# Tuning an antibody Fv against methylated-DNA--protein-cysteine methyltransferase

The starting design is an antibody Fv modelled against the DNA repair protein methylated-DNA--protein-cysteine methyltransferase. VH covers a largely hydrophobic patch, while VL faces charged residues and an adjoining loop.

Target sequence: MPKDTFKNSNLSFSEHIYQLLLDVPKGKITTYSALAAAANSRAVRAVGSAMRKNPYPIIVPCHRVIKSNGQIGDYALGGKAIKAKLLQLEGIEVVDGQVQNLAAVLFDFSNR

Starting design: VH: EVTLKESGPALVKPTQTLTLTCTFSGFSLSTKYVLFGWIRQPPGKALEWLANILLEIIEEYNPSLKNRLTISKDTSKNQVVLTMTNMDPVDTATYYCARYEASGIRVWGQGTMVTVSS VL: DIQMTQSPSSLSASVGDRVTITCLASEDIDGLLAWYQQKPGKAPKLLIYAADSLESGVPSRFSGSGSGTDYTLTISSLQPEDFATYYCQQDSDYPLTFGGGTKVEIK

Modelled complex:
Amino acid sequence: MPKDTFKNSNLSFSEHIYQLLLDVPKGKITTYSALAAAANSRAVRAVGSAMRKNPYPIIVPCHRVIKSNGQIGDYALGGKAIKAKLLQLEGIEVVDGQVQNLAAVLFDFSNR
Amino acid sequence: EVTLKESGPALVKPTQTLTLTCTFSGFSLSTKYVLFGWIRQPPGKALEWLANILLEIIEEYNPSLKNRLTISKDTSKNQVVLTMTNMDPVDTATYYCARYEASGIRVWGQGTMVTVSS
Amino acid sequence: DIQMTQSPSSLSASVGDRVTITCLASEDIDGLLAWYQQKPGKAPKLLIYAADSLESGVPSRFSGSGSGTDYTLTISSLQPEDFATYYCQQDSDYPLTFGGGTKVEIK
């Protein structure tokens, strides 16, 4: 249902970002820059804004979006500590806000 | 529309354990994916965050009170419960149940006044 | 802990005035700041989330701005029903913390 809702070309930037993010499964992560690139945009700050304003947290998995350096960053639903624990429940190792084995858990939008 | 209602004792003696229940009703996207919490406000003073719970298993506590607080959620009963041990007169406050649907506390309970005195 | 310094602690203004309330965070909170209105004997009510987003049903005379550590709530034309205490809260890191409040009195 979410993908069918968002598949038409009249999506806002935020809606396009949320649609792409629905493809990132449990146990995988993406970055703000990779998500922007998947939307054919360089607007990384706009991706950050869309994550802060996500109306459907967890269902649209903004907790799976982290910084390119492996730091998890902020989270609108109760802060950084919630984000770290959500990622750990999904099998992603986080130590002191840093995702471990980053290359192993990155989602590849080209194979979607 | 989602509503929250706190219930529990209005009076507690020092050293006793306080148990407050927040009953939630109405429809939302999913009660599993909703962050609930507790906030208190002493009379005439600022708001103080106590605890949050997500997915019935992710719990965060105010570190100044961490050894005294337990938060739990039973989705089958539509309840979030706060337990606070070793109550003291300084804990006299209005206690609010809180629900986040995204950033910020979008839904507050009406609050319940708890007085701690002999 | 992230401390929120809210100023002023109280103010008096006339109906129609522009009112500005500020919150200073002790460290960068990346726009994860909410503003609440509380009337006597009532629970707080969300006005602004994510620093600048207006909650549904809140009058457009309310606006939020700021970034980093400095945040502002503005009431563009104060109304009699805006008599209340206003709080900011950061939701970036635990413990989640509130400002000390600003009591707004109508002259």

All structures here are computed, and each outcome is inferred from a prediction of the interface rather than measured. Numbering runs sequentially along each chain, not by an antibody scheme. Binder residues carry VH or VL; all others belong to the target.

VH Y33, L35, L54, I57 and I58 rest on the patch formed by target I58, I59, L77, L86 and L89. At its edge, VH E60 forms a salt bridge with K85. Across the site, VL D30 pairs with R52, VL D52 pairs with K53, and VL S92 hydrogen-bonds to D74 and the K80 backbone. Each variant is built on the best design so far, called the reference.

## 1. VH L29T + VH Y33I + VL L96T

This combination is predicted to be neutral, so the starting design remains the reference. VH I33 covers target I58 and I59 as the tyrosine did, suggesting that an aromatic ring is optional there. VH position 29 has no stable contact either way, and VL T96 gives up only a glancing touch on G78.

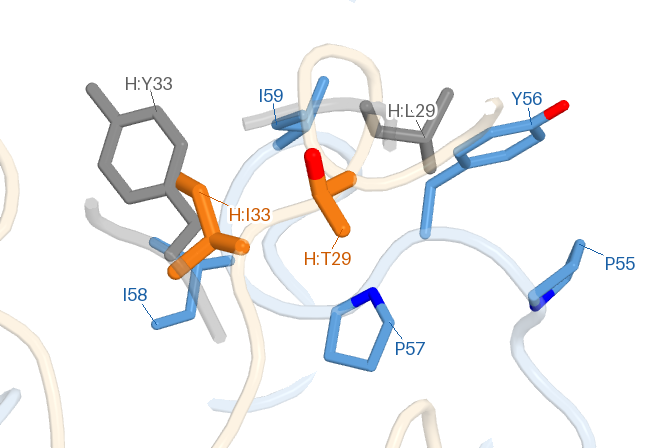
VH Y33I and VH L29T are shown with target Y56, I58 and I59, with old side chains gray, new ones orange and target residues blue. Throughout, dashed lines are the polar contacts of just the one model drawn; the text goes by what most predictions agree on, which may be fewer bonds.

## 2. VH L54G + VH I58R + VL D52K

The calculation strongly disfavors this variant, and it is dropped. In the reference, VH L54 lies against target I58, L77 and L86, VH I58 against K85, L86 and L89, and VL D52 pairs with K53. The variant cannot be placed reliably, so its contacts are unknown. Removing hydrophobic bulk and putting positive charges beside lysines could both contribute.

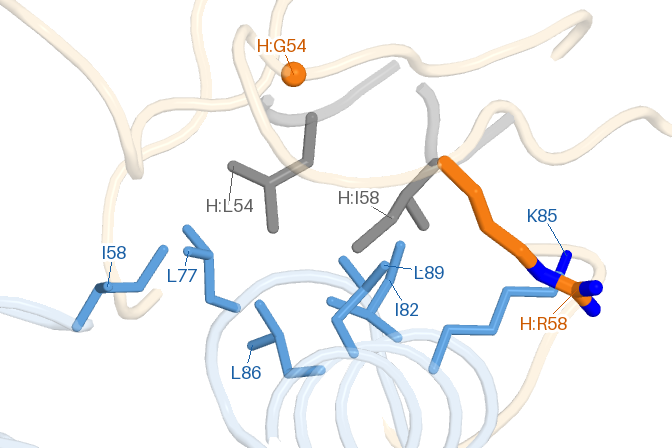
VH I58R and VH L54G are overlaid on the reference pose beside target I58, L77, K85, L86 and L89.

## 3. VH A102S + VL L32I

These changes are expected to help, and the variant becomes the reference. Where alanine only brushed the target, VH S102 hydrogen-bonds to the N54 backbone. VL I32 keeps the leucine's contacts with R52, D74 and A76. Nearby, VH S103 gains hydrogen bonds to the backbone of R52 and A76, and VL D91 to that of G79. Better backbone anchoring is a plausible explanation, though neither change is tested alone.

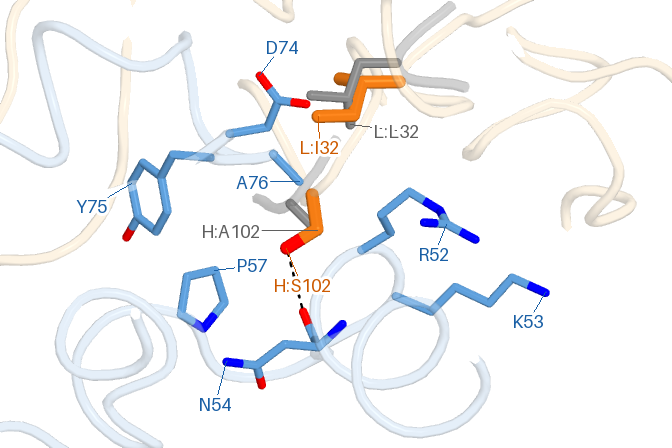
VL L32I and VH A102S appear with target R52, N54, D74 and A76.

## 4. VL D30S + VL D91Q

This pair is predicted to strengthen binding and is carried forward. VL D30 paired with R52 but also sat near the like-charged D74. Serine gives up the salt bridge, keeps a backbone hydrogen bond to R52, and hydrogen-bonds to D74. VL Q91 retains the G79 bond and also reaches the A76 backbone. Relieved repulsion and added hydrogen bonding may both matter.

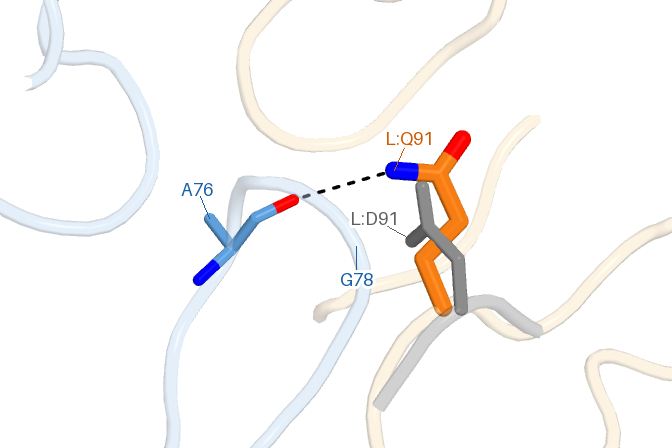
VL D91Q is shown beside target A76 and G78.

## 5. VH L55I + VL S30Q + VL A50Y

The variant is predicted to bind far worse and is set aside. VL Q30 still touches D74 but loses the serine's hydrogen bonds. VL Y50 lies on R52 and A76, where alanine met R52 and K53, while VH position 55 stays peripheral. VH S102 and VH S103 lose their bonds to N54 and R52, suggesting that added bulk disturbs the fit around R52.

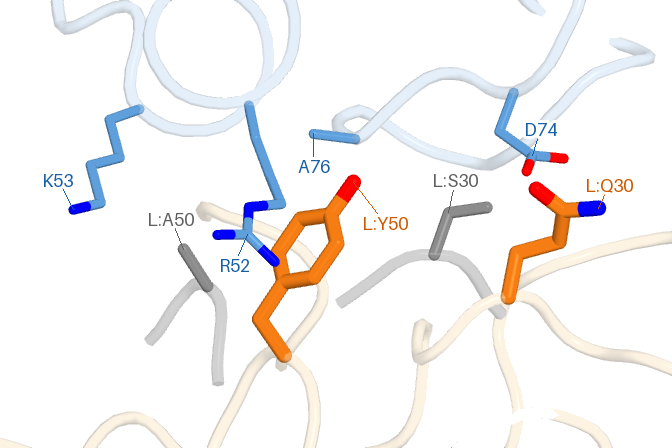
VL A50Y and VL S30Q are drawn with target R52, K53, D74 and A76.

## 6. VH L54I + VH I57Y + VL A50Y

Together these are expected to hurt badly, so the reference stands. VH I54 keeps target I58 but loses L86, and VH Y57 still meets L89. VL Y50 again loses K53, and the same VH bonds to N54 and R52 disappear. That repetition casts suspicion on VL A50Y without isolating it.

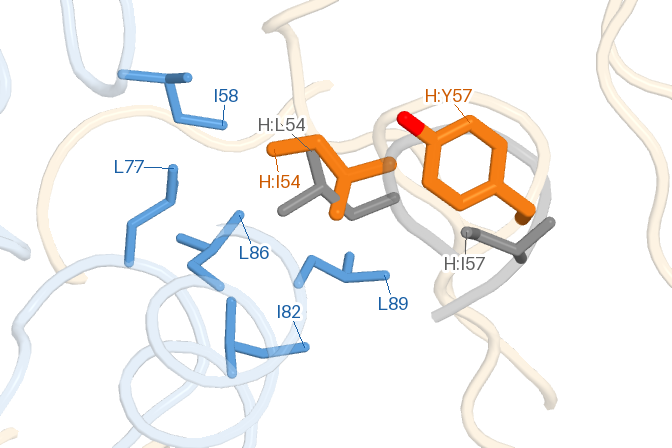
VH L54I and VH I57Y appear beside target I58, L86 and L89.

## 7. VH E60Q + VL A50D

Predicted binding weakens sharply, and neither change is kept. VH Q60 rests on I82 instead of pairing with K85. VL D50 gains a salt bridge to K53, but VH S102 and VH S103 lose their hold on the target backbone. The new ion pair apparently cannot make up for these losses.

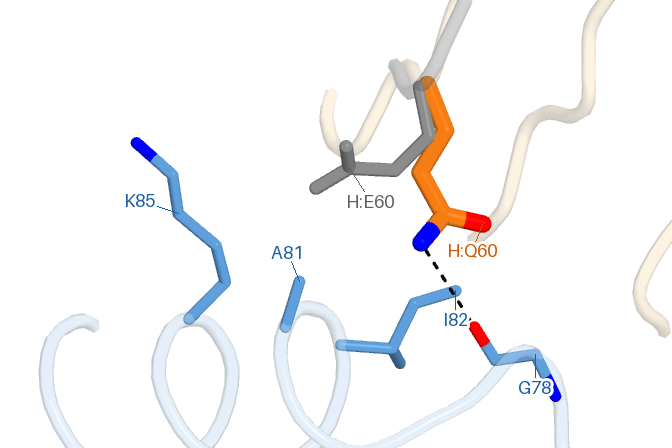
VH E60Q is shown with target A81, I82 and K85.

## 8. VH I58D + VL D93Y

This pair is predicted to be highly deleterious and is discarded. VH D58 touches I82 in place of K85, L86 and L89, and VH L54 also loses L86. VL Y93 makes fuller contact with K80, while VL Q91 loses its A76 bond. A carboxylate is costly to strip of water, so placing one on the hydrophobic patch is a likely contributor.

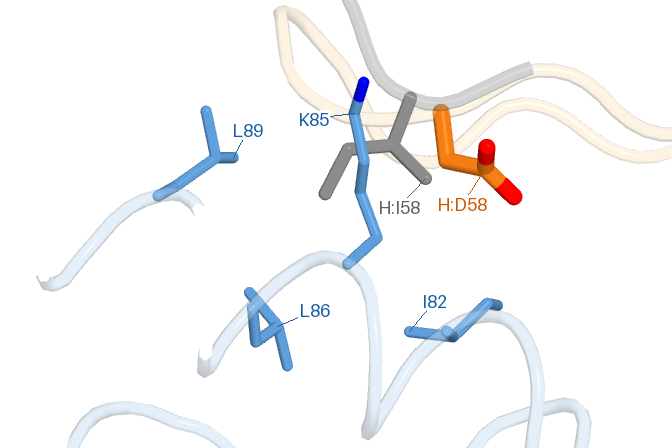
VH I58D is drawn with target I82, K85, L86 and L89.

## 9. VH E101Y + VL D93I

Much weaker binding is predicted, leaving the reference in place. Both original residues only grazed the target. VH Y101 now lies against P55, and VL I93 has no lasting contact. Meanwhile, R52 loses its contacts with VH S103, VL S30 and VL I32, perhaps because accommodating the ring shifts the interface.

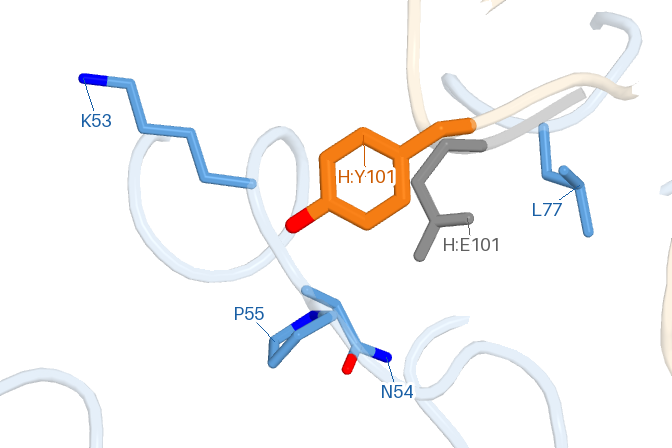
VH E101Y appears with target K53, N54, P55 and L77.

## 10. VH S103I + VL Q91S

The calculation disfavors these changes, and they are not adopted. VH I103 replaces hydrogen bonds to R52 and A76 with simple packing. The shorter VL S91 keeps the G79 bond but no longer bonds to A76, and VH S102 loses its bond to N54. Nonpolar contact seems a poor substitute for these backbone interactions.

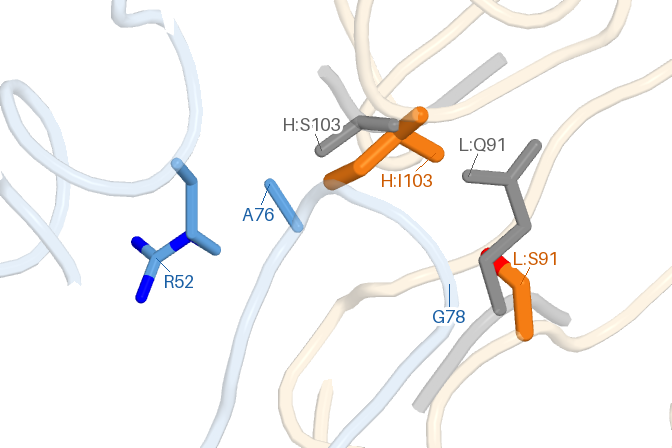
VL Q91S and VH S103I are shown beside target R52, A76 and G78.

## 11. VH E101R + VH S102P + VL L96Y

This set is expected to hurt, so the reference is unchanged. VH R101 remains marginal. VH P102 sits against P57, A76 and L77 but lacks the serine's bond to N54. VL Y96 adds contact with G79 and a hydrogen bond to the G78 backbone, yet VL Q91 loses its bonds to that loop and VH E60 its salt bridge. The losses presumably outweigh the gains.

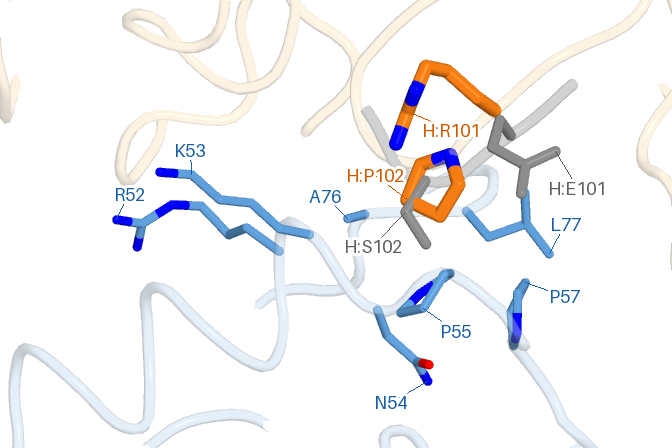
VH S102P and VH E101R are drawn with target K53, N54, P57, A76 and L77.

## 12. VH I57L + VH E60D + VL L96I

Predicted binding is essentially unchanged, and the reference stays. VH L57 still meets L89, VH D60 still pairs with K85, and VL I96 loses only a faint touch on G78. Some neighboring contacts shift, but preserving hydrophobicity and charge appears sufficient here.

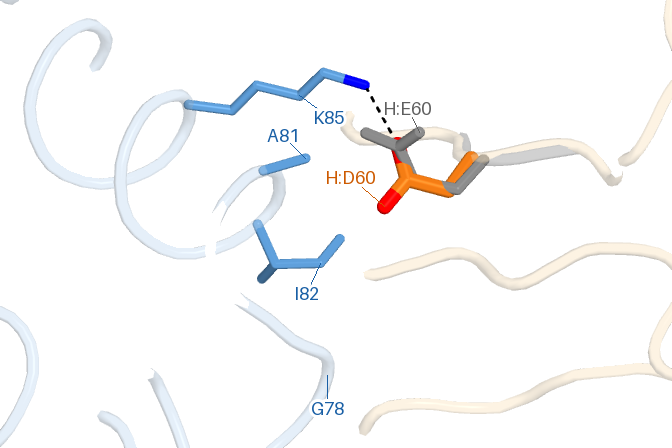
VH E60D appears beside target I82 and K85.

## 13. VH E60Q + VL S92W

This variant is heavily disfavored by the calculation and goes no further. Previously VH E60 paired with K85, and VL S92 bonded to D74 and K80. No dependable pose emerges, so new contacts cannot explain the result. Lost charge and tryptophan's bulk are both candidates.

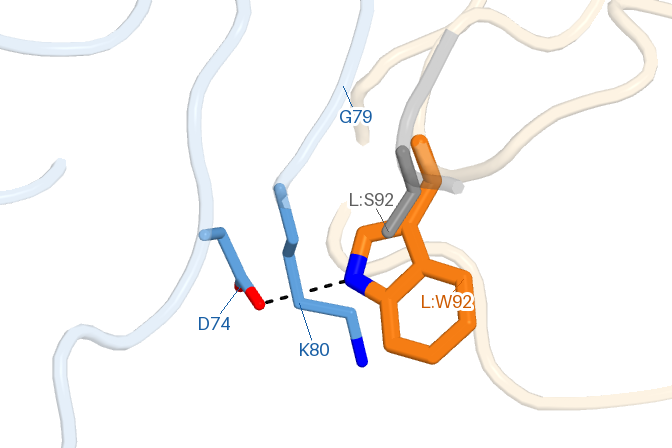
VL S92W is shown with target D74, G79 and K80.

## 14. VH E101M + VH S103A + VL G31E

The combination is predicted to be beneficial and becomes the reference. Where glycine hardly reached R52, VL E31 lies along it and forms a salt bridge. VH M101 makes only light contact, as the glutamate did. VH A103 loses the bond to R52 but keeps the backbone-to-backbone bond with A76. The new ion pair may drive the gain, although its effect is not isolated.

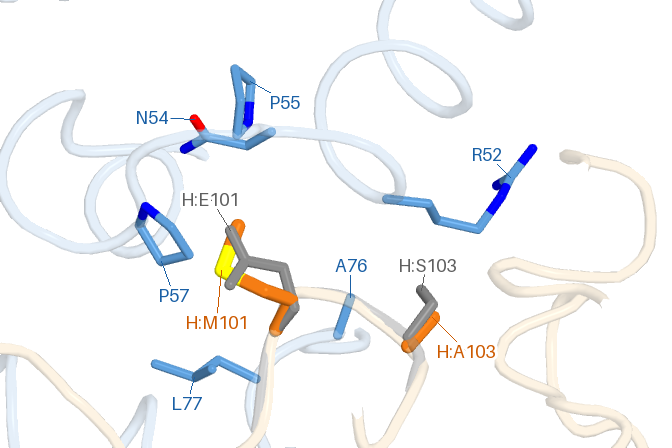
VH S103A and VH E101M are drawn with target R52, P55, A76 and L77.

## 15. VH I57E + VH I58Y + VL L96T

These changes are predicted to weaken binding greatly and are not kept. VH E57 leaves L89 and only skims K85. VH Y58 keeps K85 but trades L86 and L89 for A81 and I82, while VH Y33 and VH L54 lose target I59 and I58, respectively. VL T96 has no stable contact, as in the neutral variant 1, which points toward the VH changes.

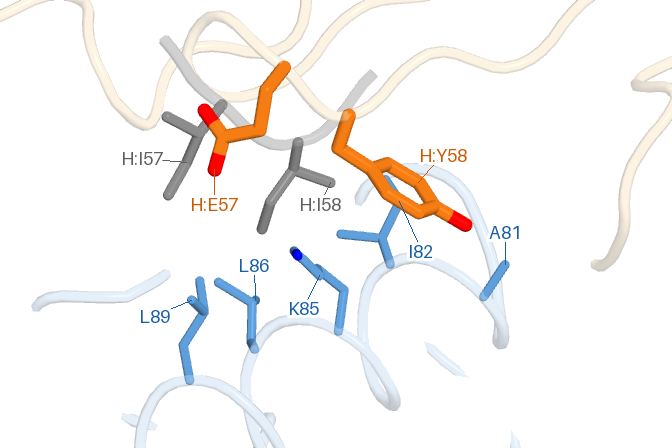
VH I58Y and VH I57E appear with target A81, I82, K85, L86 and L89.

## What this target wants from a binder

The best design is variant 14, which is predicted to bind far better than the start and has a confidently modelled interface. It carries VH E101M + A102S + S103A and VL D30S + G31E + L32I + D91Q.

Final design: VH: EVTLKESGPALVKPTQTLTLTCTFSGFSLSTKYVLFGWIRQPPGKALEWLANILLEIIEEYNPSLKNRLTISKDTSKNQVVLTMTNMDPVDTATYYCARYMSAGIRVWGQGTMVTVSS VL: DIQMTQSPSSLSASVGDRVTITCLASEDISEILAWYQQKPGKAPKLLIYAADSLESGVPSRFSGSGSGTDYTLTISSLQPEDFATYYCQQQSDYPLTFGGGTKVEIK

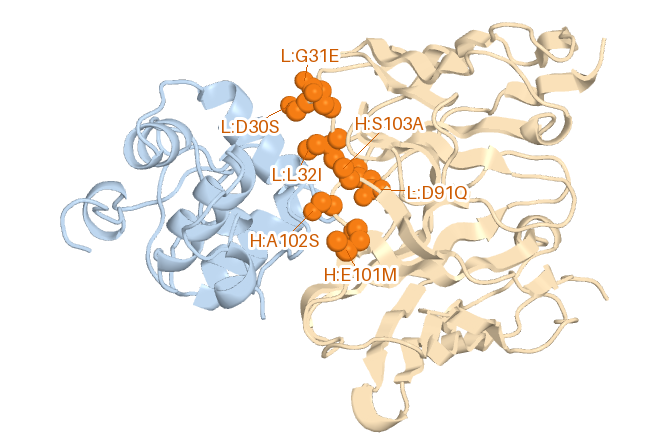
The final complex shows the target in pale blue and the binder in pale orange, with side chains that differ from the start as orange spheres.

The predictions favor hydrophobic side chains at VH 33, 35, 54, 57 and 58 over the patch around target I58, L77, L86 and L89. They favor acids facing the target's basic residues: VH 60 for K85, VL 31 for R52 and VL 52 for K53. Beside D74, the preferred design has small, neutral serines at VL 30 and VL 92, with an aliphatic residue at VL 32. Serine at VH 102, a small residue at VH 103 and glutamine at VL 91 hold the target backbone at N54, A76 and G79.

Because the changes came in groups, the warnings are inferences. The calculation disfavors variants that put charge at VH 57 or VH 58, neutralize VH 60, replace the small VL A50, or add bulk at VL 30, VL 92 or VH 103. A new contact seldom seems to pay when it displaces the surrounding backbone hydrogen bonds.